Interviewer: The target is a thioredoxin domain-containing protein from Alphaproteobacteria, with this sequence: MRFDAILHGMATIRLQSCSEAEAAVAELGFASVYEGFIARLQSLRLGKEAPRAGAQFPDLSLPDPSGRYRSIQQLQGGRPIVVSFNRGLWCPFCVHELQSWAAASPALDDVGASLVVVTGETGEGASAVQGMIGPRATLLCDVDHGAALACGLAFPVGEDVKRRYLAIGLDLAAIYGSDGGFLPIPATFVVGEDGIILYAHVDPDFRLRPEPLDIVAFLAAMG

The starting binder is a nanobody, numbered sequentially along its chain: EVQLVESGGGLVQPGGSLRLSCAASGSISSIKIKAWYRQAPGKGRELVAGINFWGVRAYADSVKGRFTISRDNAKNTLYLQMNSLRPEDTAVYYCAFAQGFTWRPKSFDYWGQGTLVTVSS

Modelled complex:
């Protein structure tokens, strides 16, 4: 049953890149920058240390936007939980994904699962993310990307990309309240009620995201 | 050099509505976030609503469902429709534009002078 569920998730959950986000990236002059960046991240095989399907998901404890600490196990409450690592509102692929989760939130609730979004955004930025994803989902703030690092998801941005971001007004240090040298690989984990990962998406191509409604259908089929 | 001028503030009864306008002049091609902030007496400045470069609208929890941010790009104008107003919405409301992607008040480059909204019986 568990192996069958893992194989089913791998076969049925579509990965897609948002065409509107790709167009926005091109409008900012970043299409080729991202192609080179992603190729470099792929050559470094980033993400191979991240938790995989079949493994126990670590019980992360992080503050919500109000500063109140919450843990994944507590939020799970014996139910399946989706954990989505997200870069924040500056990333158009992340924005599209958050909008898709917001739209899927009632259906996720109907199948008895919760959503947690983990982001490096702080302050007003974190409050804005929480507002976008709605009251059914919990936002946790990954200060200094510590949880992303612990999960093998954090990677150094590099001076060239960091400089190019600054040239268009994208100051990662200001957004995250840190030195701005790291980003998480956007990742999605579907964690069963026993804490075991049933599905994991971790891909150096940070444009690719799993379809939230396919994850809902996957969870519904398991119930 | 962007100049922002708010209008539409005033005195209104609880349950009433107001529409704030922010007229922008100057070159706005570099703007990544357009937002409304408010500041009540003795309190810090807080985000009310914002719209980023991608068209994503965000709202403070306290106003979600009651306030709507919108824009008219042809007129370089930002709007805030405020419905079902409450006494706790009383504040000076500021229009703010940022060239960067950071939502913190200190990271906004251009601010209007503010318009007072008073919600009182």
């Amino acid at each position: 049953m568990r192996f069958d569920a893992i194989l089913h998730g791998m076969a049925t959950i579509r990965l897609q890149s948002c065409s509107e986000a790709e167009a926005a990236v091109a409008e900012l002059g970043f299409a080729s920058v991202y192609e080179g960046f992603i190729a470099r991240l792929q050559s470094l095989r980033l993400g191979k240390e991240a938790p995989r399907a079949g493994a126990q998901f670590p019980d992360l404890s992080l503050p919500d936007p109000s500063g109140r600490y919450r843990s994944i196990q507590q939020l799970q409450g014996g139910r399946p939980i989706v954990v989505s690592f997200n870069r924040g509102l500056w990333c158009p692929f992340c924005v599209h994904e958050l909008q898709s989760w917001a739209a899927a939130s009632p259906a996720l609730d109907d199948v008895g699962a919760s959503l947690v979004v983990v982001t490096g955004e702080t302050g007003e930025g974190a409050s804005a993310v929480q507002g976008m994803i709605g009251p059914r989902a919990t936002l946790l703030c990954d200060v200094d990307h510590g949880a992303a690092l612990a999960c093998g998801l954090a990677f150094p941005v590099g001076e060239d990309v960091k400089r190019r971001y600054l040239a268009i007004g994208l100051d990662l240090a200001a957004i995250y309240g840190s030195d701005g040298g790291f980003l998480p690989i956007p990742a999605t984990f579907v964690v069963g009620e026993d804490g075991i990962i049933l599905y994991a998406h971790v891909d150096p191509d940070f444009r690719l995201r799993p379809e939230p409604l396919d994850i809902v259908a996957f969870l519904a089929a398991m119930g | 050099e962007v100049q922002l001028v708010e209008s539409g503030g005033g005195l209104v009864q609880p349950g009433g509505s107001l529409r704030l306008s922010c007229a922008a002049s100057g070159s706005i091609s570099s703007i990544k976030i357009k937002a409304w902030y408010r500041q009540a007496p003795g309190k810090g400045r807080e985000l009310v609503a914002g719209i980023n470069f991608w068209g994503v609208r965000a709202y403070a929890d306290s106003v979600k469902g009651r306030f709507t941010i919108s824009r008219d790009n042809a007129k370089n104008t930002l709007y805030l429709q405020m419905n079902s107003l409450r006494p706790e919405d009383t504040a000076v409301y500021y229009c703010a534009f940022a060239q960067g992607f950071t939502w913190r008040p200190k990271s906004f480059d251009y601010w209007g002078q503010g318009t007072l909204v008073t919600v009182s019986s």

All structures and effects on binding discussed here are computed, not measured.

What happens with histidine in place of the binder's Asn52?

Designer: It is predicted to impair binding severely. Asn52, in CDR2, hydrogen-bonds to the backbone of target Leu89, and with histidine the complex has no reliable structure. The ring may be too bulky for a spot that suits a small amide. The starting design remains the reference, the best so far, on which each variant is built.

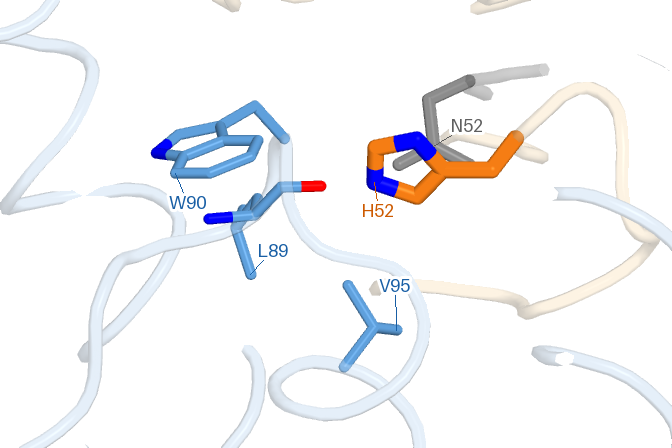
Histidine (orange) in place of Asn52 (gray), with target Leu89, Trp90 and Val95 in blue. Here and below, any dashes link polar atoms that lie close in one sampled model; the text goes by what most predictions agree on, which may be fewer bonds.

Interviewer: And leucine in place of Phe101, in CDR3?

Designer: That variant is predicted to bind far more weakly. Phe101 rests against target Trp90, Gly169 and Leu170. The variant's placement is uncertain, but leucine probably cannot cover this patch as a broad aromatic ring does.

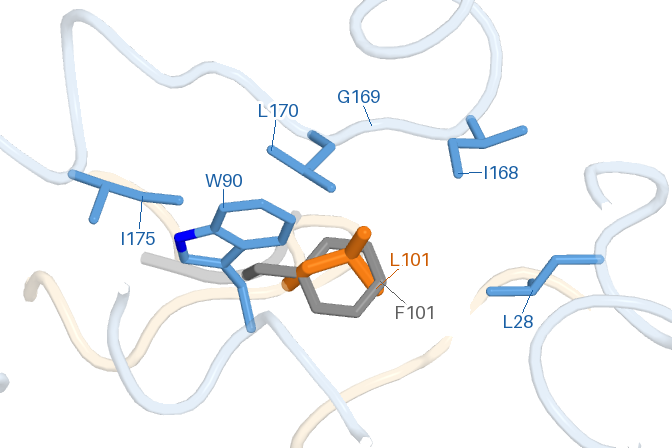
Leucine in place of Phe101, overlaid on the reference near target Trp90, Gly169 and Leu170.

Interviewer: What about leucine in place of Arg104, in the same loop?

Designer: It is predicted to destabilize the complex. Arg104 hydrogen-bonds to target Thr122 and the backbone of Ala174. No dependable arrangement emerges with leucine, whose branched, greasy side chain may sit poorly among those polar groups.

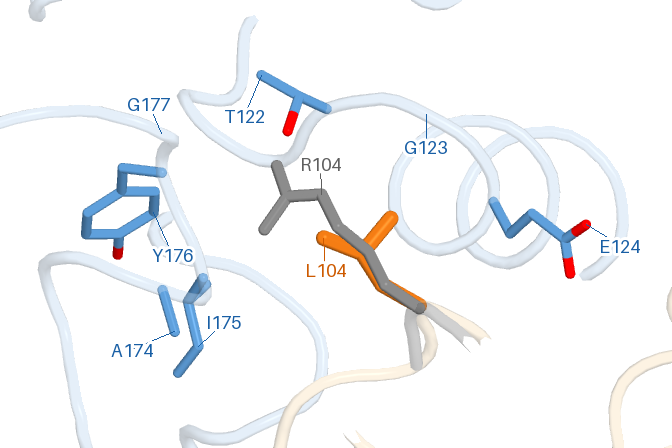
Leucine in place of Arg104, near target Thr122, Glu124 and Ala174.

Interviewer: How does arginine fare in place of Asn52?

Designer: Much weaker binding is predicted, with no clear position for the binder. Arginine can donate hydrogen bonds, but it is probably too long to reproduce asparagine's link to the target's Leu89 backbone.

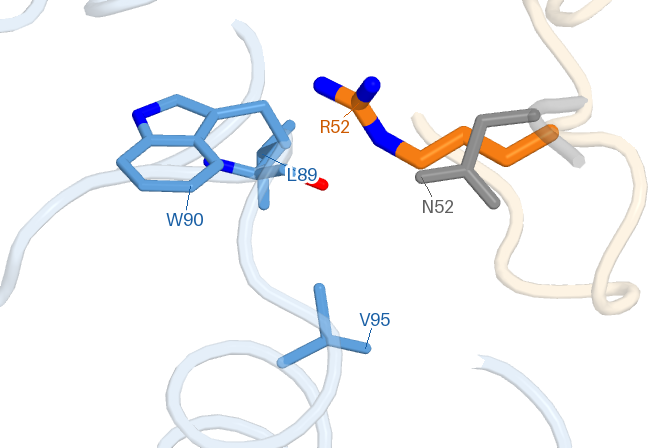
Arginine in place of Asn52, overlaid on the reference near target Leu89, Trp90 and Val95.

Interviewer: Suppose CDR2 takes both leucine in place of Phe53 and isoleucine in place of Val56?

Designer: Together they are predicted to impair binding. In the reference, Phe53 touches target Leu28, while Val56 meets target Val95 and Met132. Both changes keep the side chains hydrophobic, so shape may matter, but the new contacts are uncertain and neither change can be blamed alone.

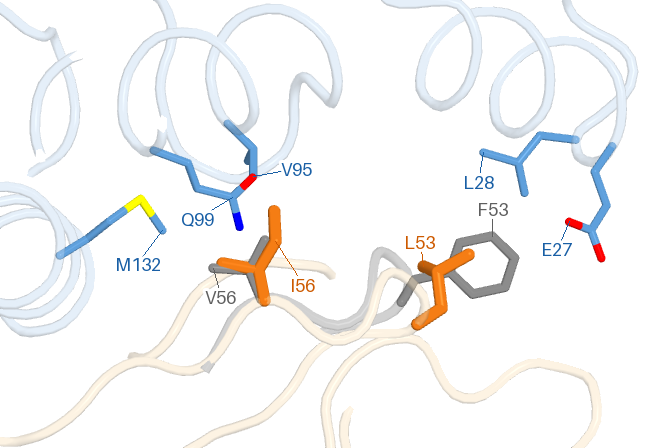
Leucine in place of Phe53 and isoleucine in place of Val56, overlaid on the reference near target Leu28, Val95 and Met132.

Interviewer: And tyrosine in place of Phe53?

Designer: This is predicted to improve binding, and the variant becomes the reference. Tyrosine keeps a ring against target Leu28 and adds a hydroxyl, while the binder's Phe101 loses touch with target Gly169. These contacts do not explain the gain.

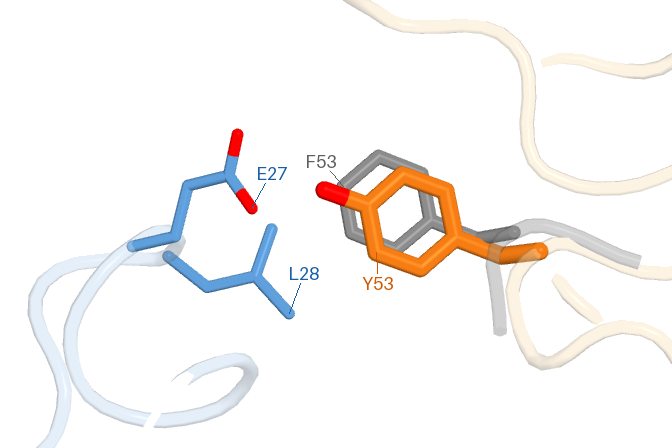
Tyrosine in place of Phe53, beside target Glu27 and Leu28.

Interviewer: What does methionine do in place of Phe101?

Designer: It is predicted to destabilize the complex greatly. The reference's ring lies against target Trp90 and Leu170, whereas the variant has no trustworthy fit. A flexible hydrophobic chain seems a poor substitute for a flat, rigid one.

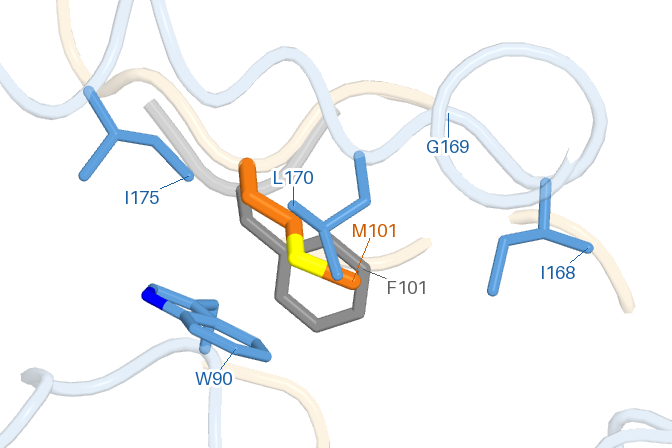
Methionine in place of Phe101, near target Trp90 and Leu170.

Interviewer: And serine in place of its CDR3 neighbour, Thr102?

Designer: The variant is predicted to bind more tightly, so serine joins Tyr53 in the reference. Threonine touches target Ala174, and serine touches both Ala174 and Ile175, although the binder's Arg104 loses its bond to that alanine's backbone. Shedding a methyl group may let the loop settle closer to this target helix.

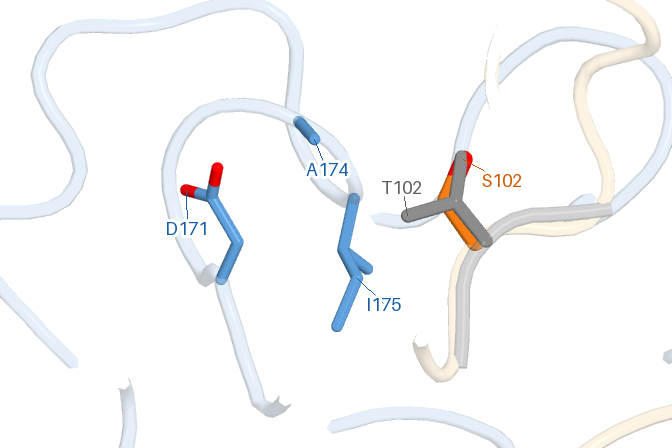
Serine in place of Thr102, beside target Ala174 and Ile175.

Interviewer: What about phenylalanine in place of that Ser102?

Designer: It is predicted to impair binding sharply. The binder can no longer be placed with confidence, and I suspect the ring lacks room where serine meets target Ala174 and Ile175.

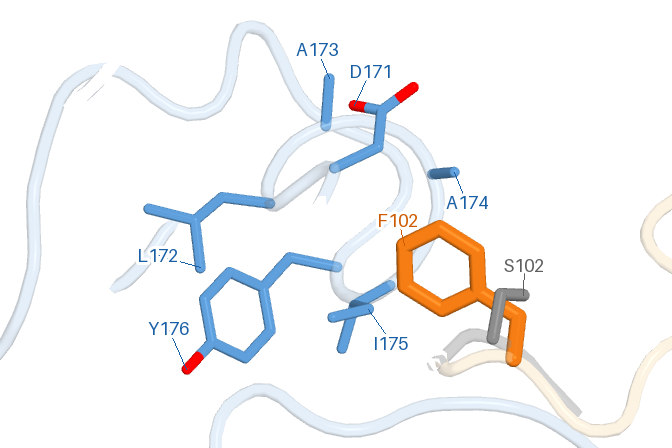
Phenylalanine in place of Ser102, overlaid on the reference near target Ala174 and Ile175.

Interviewer: And valine in place of Ser102, together with serine in place of Trp103?

Designer: The pair is predicted to destabilize the complex strongly, leaving its geometry unresolved. Valine restores a branch at position 102, while serine removes the large CDR3 ring that covers target Leu89, Glu124 and Gly125. Either change, or both, could be responsible.

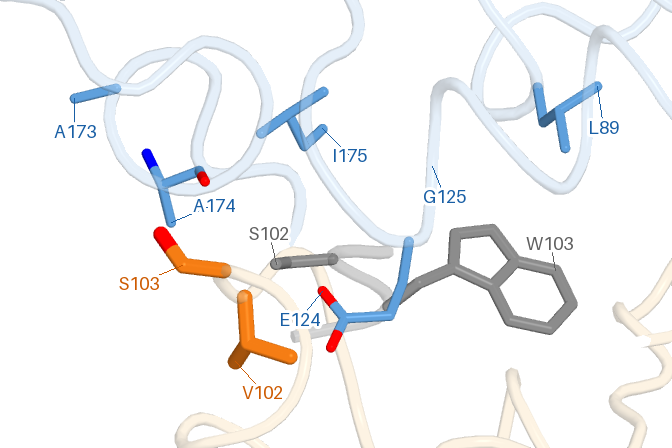
Valine in place of Ser102 and serine in place of Trp103, overlaid on the reference near target Leu89, Glu124 and Ala174.

Interviewer: What comes of leucine in place of Trp54, in CDR2, with lysine in place of Arg104?

Designer: This variant is predicted to bind far more tightly, and both changes enter the reference. Trp54 touches target Ala24, Leu28, Trp90, Pro92 and Val95, and hydrogen-bonds to the backbone of Leu89 and Trp90. Leucine keeps only the hydrophobic contacts with Pro92 and Val95. Lys104 retains the bond to target Thr122, also lies against it, and bonds to the backbone of Ala174 and Ile175.

Elsewhere, the binder's Tyr53 gains a hydrogen bond to the target's Trp90 backbone, and its Phe101 reaches target Ile168. A smaller residue at 54 may let the loops seat better, but the effects of the two changes cannot be separated here.

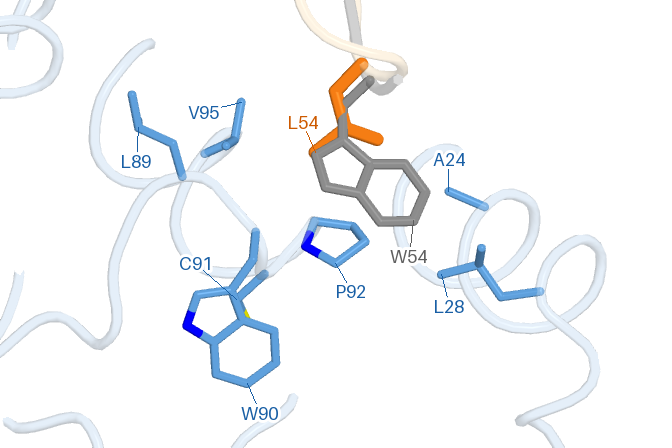
Leucine in place of Trp54, near target Trp90, Pro92 and Val95.

Interviewer: How about methionine in place of Val56?

Designer: Weaker binding is predicted. Methionine meets the same target residues as valine, namely Leu89, Val95 and Met132, and the binder's framework Lys64 even gains a bond to the target's Gly131 backbone. The contacts leave the loss unexplained, though compact valine may simply fit better.

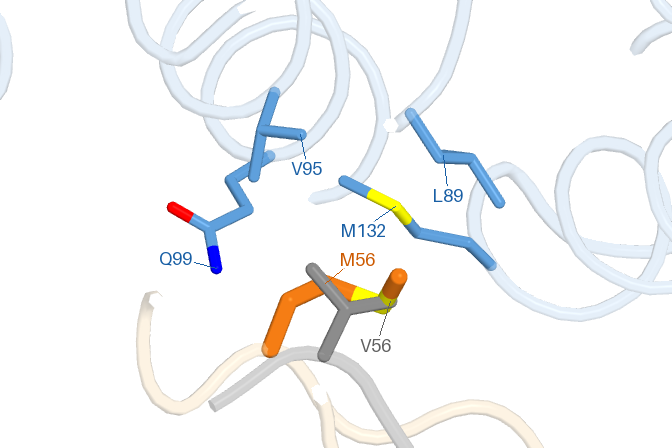
Methionine in place of Val56, near target Leu89, Val95 and Met132.

Interviewer: And glycine in place of Leu54?

Designer: That is predicted to impair binding heavily. Glycine makes no lasting contact with the target, giving up leucine's hold on Pro92 and Val95, and it may also loosen the loop. The binder's Lys64 again bonds to target Gly131, apparently without compensating.

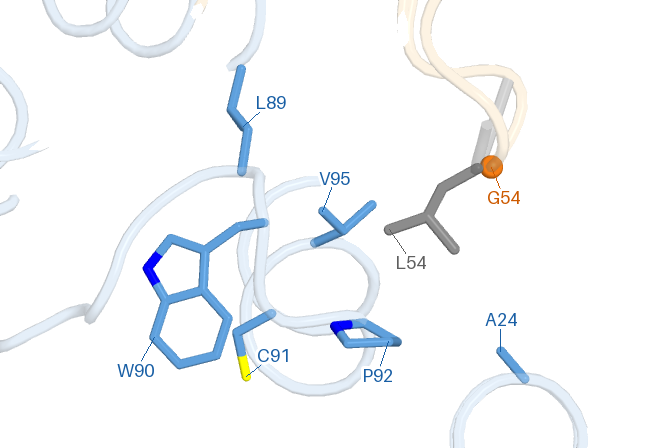
Glycine in place of Leu54, near target Pro92 and Val95.

Interviewer: What about glycine in place of Lys104?

Designer: Binding is predicted to stay about the same, and the reference keeps lysine. Glycine only grazes target Glu124, the bonds to target Thr122, Ala174 and Ile175 disappear, and the binder's Trp103 loses contact with target Ala128. Lysine's bonds therefore seem to bring little net benefit, perhaps because ordering a long chain and stripping its water cost about as much.

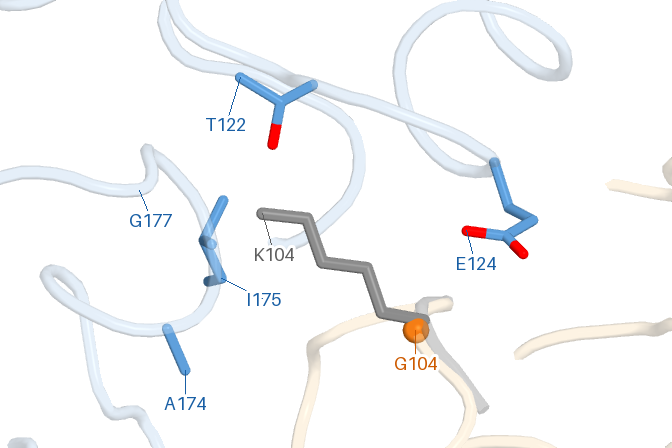
Glycine in place of Lys104, near target Thr122, Glu124 and Ala174.

Interviewer: And arginine in place of Asn52, combined with aspartate in place of Ser102?

Designer: They are predicted to destabilize the complex severely. No credible structure shows what replaces the contacts with target Leu89, Ala174 and Ile175. Arginine alone is already strongly unfavorable in the starting design, so aspartate's share is unknown.

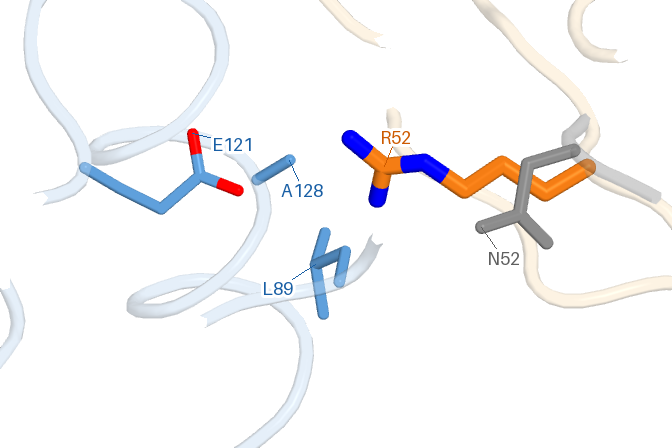
Arginine in place of Asn52, overlaid on the reference with target Leu89, Glu121 and Ala128.

Interviewer: What does leucine in place of Phe101 do in the current reference?

Designer: Here too, the variant is predicted to bind much more weakly. Phenylalanine lies against target Trp90, Ile168, Gly169 and Leu170. Leucine keeps Trp90 and Leu170 and forms a backbone-to-backbone hydrogen bond with Gly169, but loses Ile168. The binder's Lys104 also stops resting against target Thr122. The ring's wider coverage seems to be what matters.

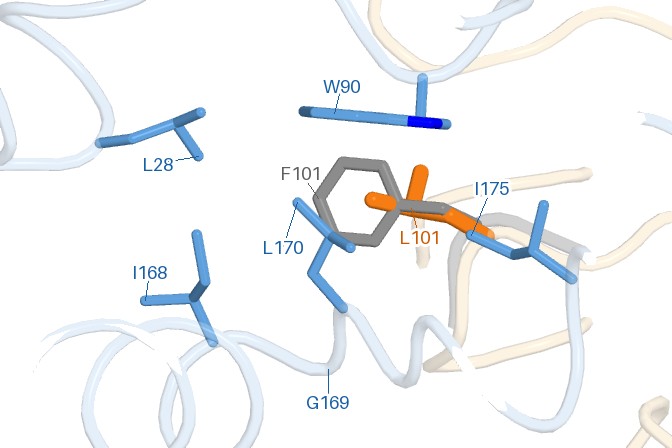
Leucine in place of Phe101, near target Trp90, Ile168, Gly169 and Leu170.

Interviewer: Which design comes out best overall?

Designer: The one carrying Tyr53, Leu54, Ser102 and Lys104. It is predicted to bind far more tightly than the start, with a confidently modelled interface. Its sequence is: EVQLVESGGGLVQPGGSLRLSCAASGSISSIKIKAWYRQAPGKGRELVAGINYLGVRAYADSVKGRFTISRDNAKNTLYLQMNSLRPEDTAVYYCAFAQGFSWKPKSFDYWGQGTLVTVSS

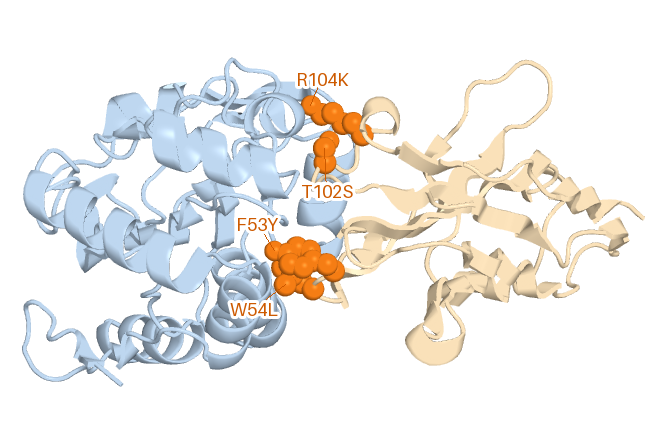
The final complex, with the target pale blue, the binder pale orange and the changed side chains as orange spheres.

Interviewer: So what does this target want from a binder?

Designer: The predictions favor closely fitted hydrophobic contacts from CDR2 and CDR3 around the target's Leu89 and Trp90. In CDR2, that means tyrosine at 53 against target Leu28, leucine at 54 against Pro92 and Val95, and compact valine at 56 against Val95 and Met132, with a small amide at 52 bonding to the target backbone. In CDR3, they favor phenylalanine at 101 and a small residue such as serine at 102. Trp103 looks worth keeping, though no variant changes it alone, and position 104 accepts lysine or glycine.

They disfavor bulkier residues at 52 and 102, losing the ring at 101, stripping the side chain from 54, methionine at 56 and leucine at 104.